# Mutations in a minibinder against a Gemmatimonadetes MOSC domain-containing protein

The starting design is a 70-residue minibinder that rests its first and third helices against a MOSC domain-containing protein from Gemmatimonadetes. All structures and binding outcomes described here are computed predictions, not measurements.

Target sequence: MTGGGARPRRSGRIDGAAWTLYDAARAPSGVGLGYFVCDDSGMGDRRAALPAGLALADLDDDAFRALWEAGRPLTSTERRVVDDSGAIWLAQGVGPVWAERGSAAGTTGLRLRCISAQCPVVELNGATLSEMSDAELSARLGAPEGVVPSSD

Starting binder sequence: SEFYEKILKKEVEALVKQLIKIIEKLKKQGNKEKAKKFAKMMEELKNKPPEELLDYIEYVIYEIEPFYNQ

Co-folded model of the target and the binder:
């Protein structure tokens, strides 16, 4: 499976630590979600809303920091997974009721979205993060059945 | 932060406009059940407190994804 084009990204520093902000999702309206990855080990990923319609390259350093500070860490139903090509994916527990977001008890499956490239979503019905290792998740992203639509 | 709150408000406004278009299309297609679901989603989006908006915006983006090229 061939991934789509690389998603936009912007590097920045927060108190001396290097971070990369990815343009992880955009609706046609321009509404966007950002995903922060620390390039230094040991710091957890963060998520934030992105200014609608604004390219990441146009964020100044103050805006970059403000987004980082306003963002949130991943929840227990979210996990970063890196596939064999080095692409970064966010695995999220999903369920029929939004109100259970952030709770493993409320999920009925997993949705994996590529943060670093324009790739098709991967859905794993009936799976939970507590039951799958990083290796198992990565294997599903590389398997033919895990190539459930469109590339990574 | 005043900057981030402005971002969230604009995100909500943009998504509401997009949802209105999707709802109108679903009604024209006779899909009353999904039109009603998205109308409820639009009302929830307007009423979510700021601390819940990021996650709800994400939920809306993912739910409308199949529909914005239809």

On binder helix 1, F3 and Y4 lie against a target helix around L67, I7 touches target A49 and P51, and E11 and L15 meet target V31. On helix 3, L54 and I61 cover target strand residues, while D55, E58 and E65 form salt bridges with target R72, R47 and R113, respectively. Each trial mutates the best design so far, called the incumbent, and is compared with it.

Trial 1. I7V with Q18R, both in helix 1, makes predicted binding much weaker. In the incumbent, I7 contacts target A49 and P51, and Q18 hydrogen-bonds to target S29. The mutant cannot be placed reliably on the target, so no new contacts explain the loss, and neither mutation can be blamed individually.

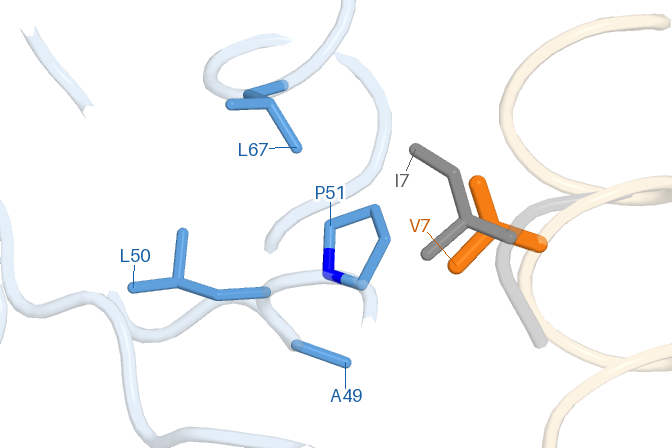
Binder I7V near target A49, L50, P51 and L67, with the old side chain gray, the new one orange and target residues blue. Here and below, any dashes link polar atoms that lie close in one sampled model; the discussion ignores those that don't recur across predictions.

Trial 2. The combination of E11R and L54R underperforms severely in silico. Binder E11 originally touches target V31 and hydrogen-bonds to the G32 backbone, while binder L54 covers target R47, A48 and A49. The mutant has no dependable bound arrangement. Added positive charge may suit this arginine-rich surface poorly, although the two effects are not separated.

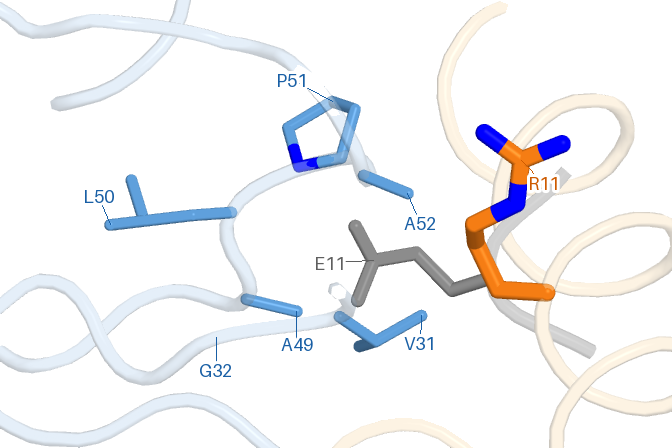
Binder E11R beside target V31, G32 and A49 through A52.

Trial 3. With I61F in helix 3, predicted binding is stronger. The phenylalanine keeps the isoleucine's contacts with target V31 and L33 and extends to A25, R26 and A27; binder Y62 also gains contact with L33. The broad ring probably covers strand surface that isoleucine cannot reach. I61F is carried forward.

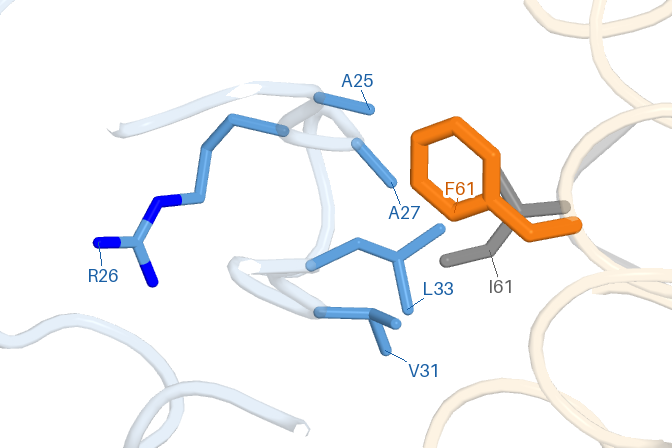
Binder I61F with target A25, R26, A27, V31 and L33.

Trial 4. I7L weakens predicted binding sharply. Leucine still touches target P51 but loses A49, and binder Y4 loses its contacts with target A49 and L67, including the hydrogen bond to the A49 backbone. Isoleucine and leucine are isomers, so moving the branch away from the beta carbon appears to unsettle the fit of helix 1.

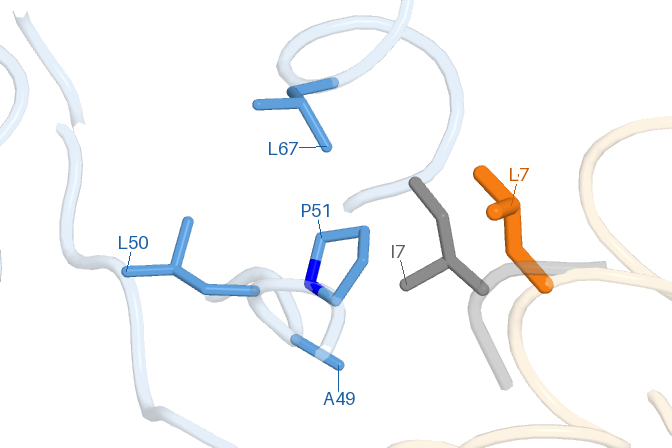
Binder I7L near target A49, L50, P51 and L67.

Trial 5. Pairing F3Q with E63L gives far weaker predicted binding, and the mutant's position on the target is uncertain. In the incumbent, F3 sits against target A63, A66 and L67, whereas binder E63 only grazes target R111. Putting a polar amide on that nonpolar helical patch is a plausible cause, but F3Q is not tested alone.

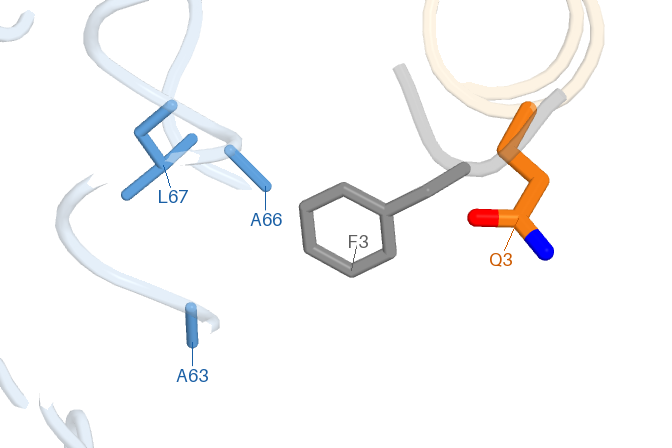
Binder F3Q beside target A63, A66 and L67.

Trial 6. L54F, in helix 3, outperforms the incumbent in silico. Where leucine contacts target A48 and A49, phenylalanine also reaches L33 and R47. The larger nonpolar side chain likely fills the space over these strands more completely. The new incumbent carries L54F and I61F.

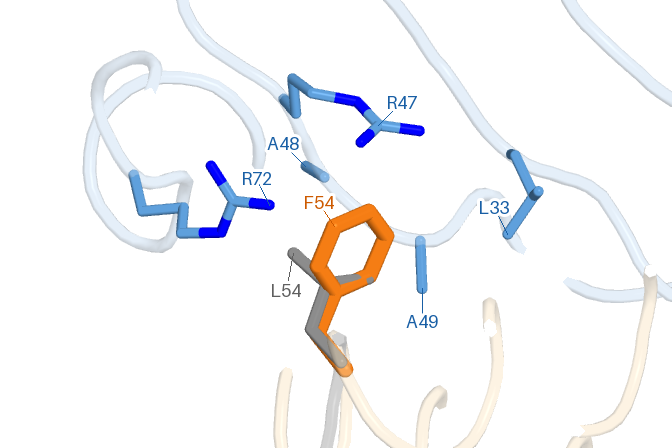
Binder L54F with target L33, R47, A48, A49 and R72.

Trial 7. E52K leaves predicted binding essentially unchanged. Neither side chain at this helix 3 position makes a persistent contact with the target, which may explain why charge reversal matters little. The mutation is not kept.

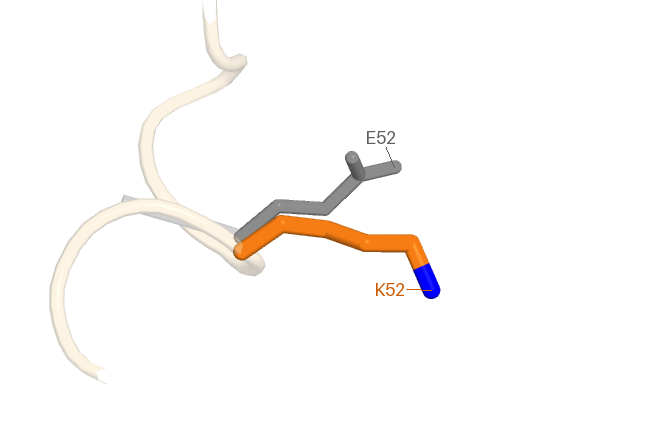
Binder E52K, with no target residue close enough to be drawn.

Trial 8. Y68W performs on a par with the incumbent in silico. Near the end of helix 3, tryptophan lies against target A27 and P28 as tyrosine does, and binder Q18 gains a hydrogen bond to target S29. The larger ring seems to offer no advantage, and Y68 stays.

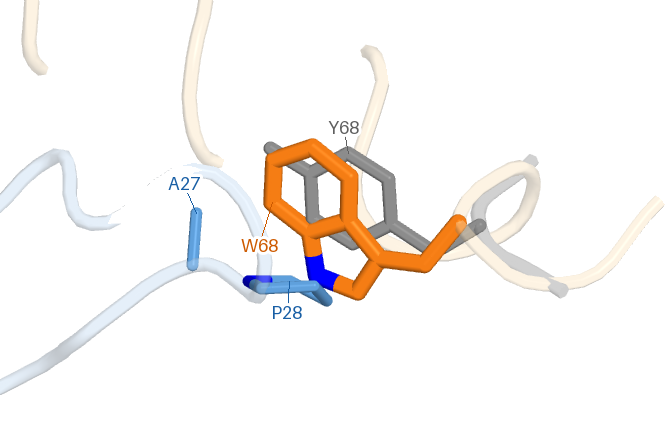
Binder Y68W beside target A27 and P28.

Trial 9. Predicted binding is much weaker with Y68M. Tyrosine contacts target A27 and P28, but the methionine variant yields no trustworthy placement. Since tryptophan is tolerated, a flat aromatic face may suit the target proline better than a flexible chain does.

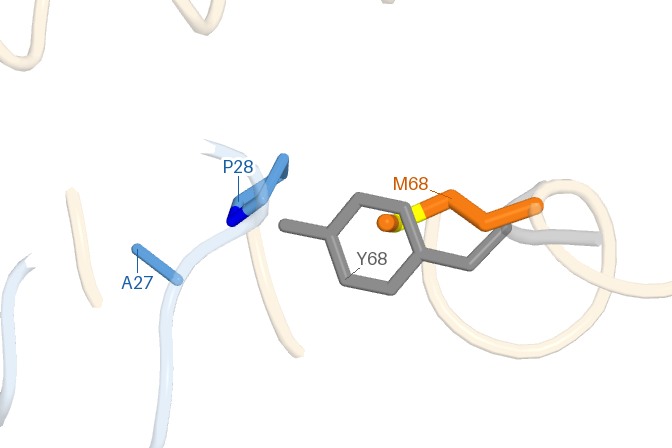
Binder Y68M beside target A27 and P28.

Trial 10. E58I, in helix 3, underperforms by a wide margin in silico. Isoleucine retains contact with target L33 and removes a like-charge approach to E78, but gives up the salt bridge to R47 and the hydrogen bond to Q92. Binder D55 now pairs with R47, while binder F3, Y4 and E11 lose some of their interactions. The carboxylate's polar bonds apparently outweigh any repulsion.

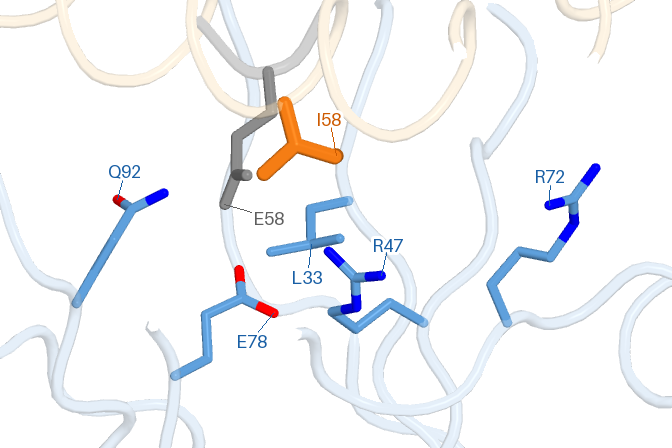
Binder E58I among target L33, R47, R72, E78 and Q92.

Trial 11. E51P makes no appreciable difference to predicted binding. The glutamate, early in helix 3, has no lasting target contact. With proline, the binder backbone here hydrogen-bonds to target R101, while binder Q18 loses contact with target S29. These changes may be minor or may cancel, and the incumbent stands.

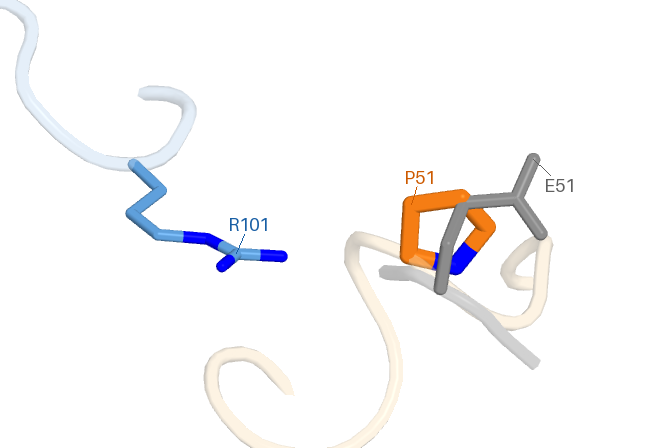
Binder E51P near target R101.

Trial 12. Together, I7V and E11N strengthen predicted binding. Valine keeps target A49 and P51 and adds L50. Asparagine preserves the contact with target V31 and the hydrogen bond to the G32 backbone, and also bonds to the L50 backbone. Valine retains the beta branch that leucine lacks, and an amide can both donate and accept hydrogen bonds, so either mutation may contribute. Both are carried forward. Valine's acceptance here suggests that Q18R, or the different background, accounts for trial 1.

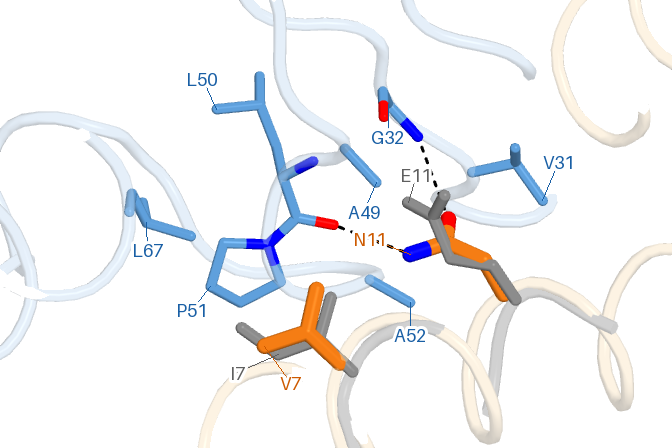
Binder E11N and I7V with target V31, G32, A49 through A52 and L67.

Trial 13. The double mutation Y59Q and Y62Q roughly matches the incumbent in silico. Binder position 59 keeps target W98 but loses R101. Position 62 exchanges contacts with target L33 and R113 for contact with R111 and hydrogen bonds to Q92 and R111. Binder Y56 also leaves W98. New polar bonds may offset the lost aromatic packing, and neither mutation is retained.

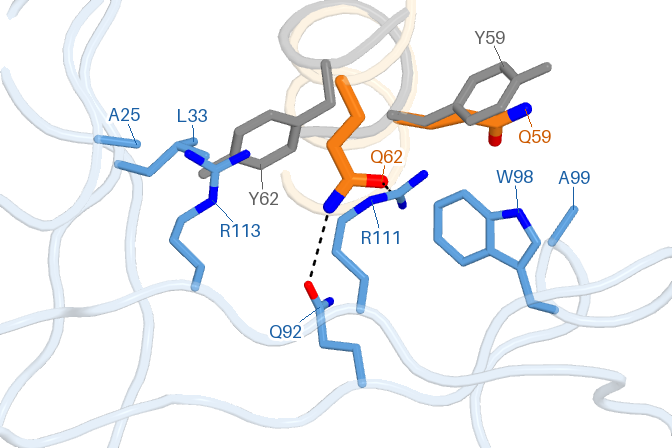
Binder Y62Q and Y59Q with target residues including L33, Q92, W98, R111 and R113.

Trial 14. Predicted binding stays about level with E58D and Y68F. Aspartate maintains the bonds to target R47 and Q92, trades a salt bridge with R101 for one with R111, and loses L33. Binder Y62 shifts from target L33 and R113 to R111, and F68 touches target A27 as well as P28. Keeping an acid at 58 and a ring at 68 seems sufficient, but the incumbent is not replaced.

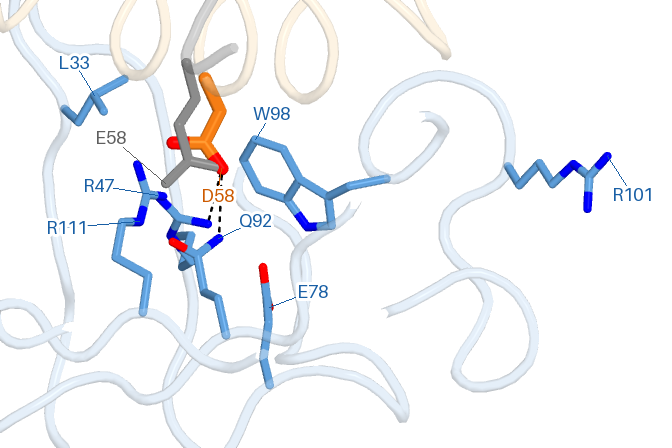
Binder E58D among target residues including R47, E78, Q92, R101 and R111.

Trial 15. Y59L underperforms the incumbent in silico. Tyrosine lies against target W98 and R101, whereas leucine holds no consistent target contact. Glutamine keeps W98 in trial 13, so reaching that tryptophan may matter more than hydrophobicity alone.

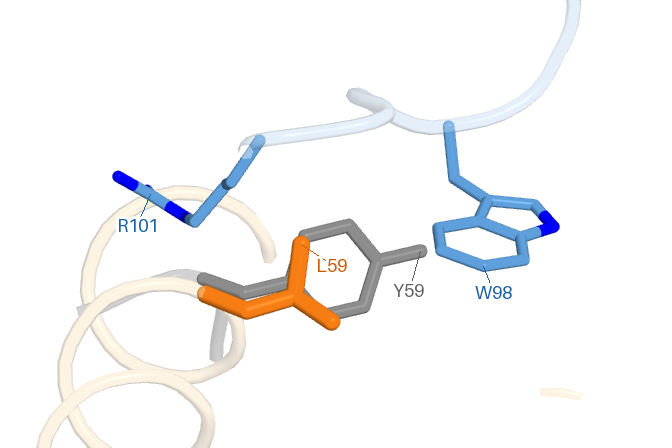
Binder Y59L beside target W98 and R101.

Trial 16. With Y4F, predicted binding is weaker. The ring still meets target A49, L67 and A70, but the A48 contact and the hydrogen bond to the A49 backbone disappear. Binder E58 also loses target L33. New bonds from the binder's E51 backbone to target R72 and from D55 to target R47 do not make up the difference, suggesting that the tyrosine hydroxyl helps anchor helix 1.

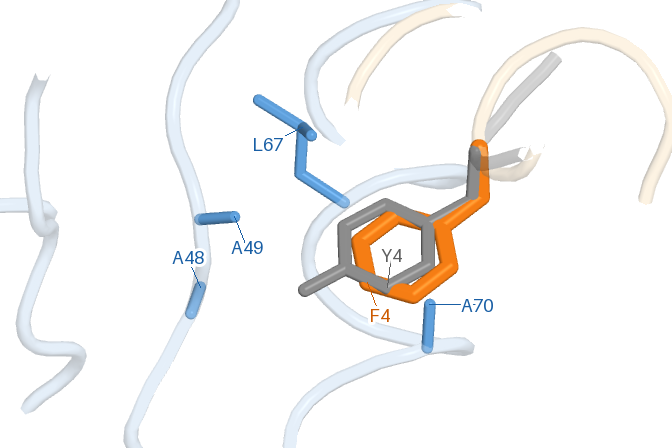
Binder Y4F with target A48, A49, L67 and A70.

The best design is the incumbent from trial 12, carrying I7V, E11N, L54F and I61F. It far outperforms the starting design in silico, and its interface is predicted with confidence.

Final binder sequence: SEFYEKVLKKNVEALVKQLIKIIEKLKKQGNKEKAKKFAKMMEELKNKPPEELFDYIEYVFYEIEPFYNQ

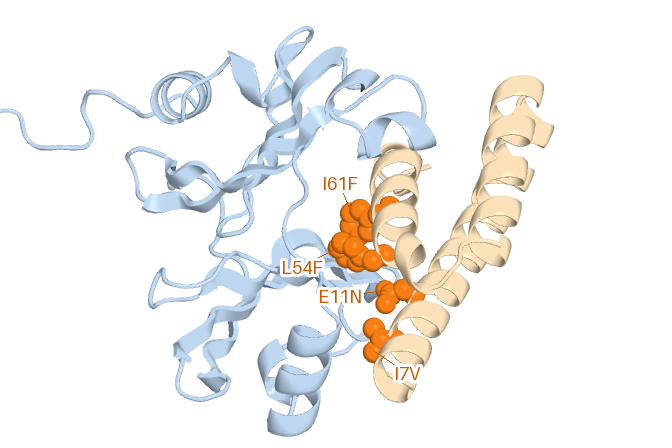
The whole final complex, with the target pale blue, the binder pale orange and side chains that differ from the start as orange spheres.

Against this target, the predictions favor broad nonpolar coverage of the strands combined with hydrogen bonds to exposed backbone. The clearest gains come from phenylalanine at binder position 54, over target R47 to A49, and at 61, over target A25 to A27, V31 and L33. On helix 1, they favor tyrosine at 4 for its bond to target A49, and the pairing of beta-branched valine at 7 with asparagine at 11. A nonpolar ring at 3 probably suits the target helix, although that evidence comes from a double mutation.

Elsewhere on helix 3, the predictions favor an acid at 58 facing target R47 and Q92, a side chain at 59 that reaches target W98, and an aromatic ring at 68 against target P28. Positions 51, 52 and 62 tolerate the substitutions tried. The changes to avoid are leucine at 7 or 59, isoleucine at 58, methionine at 68 and loss of the hydroxyl at 4. Arginines at 11, 18 and 54 also warrant caution, though each is tested only alongside another mutation.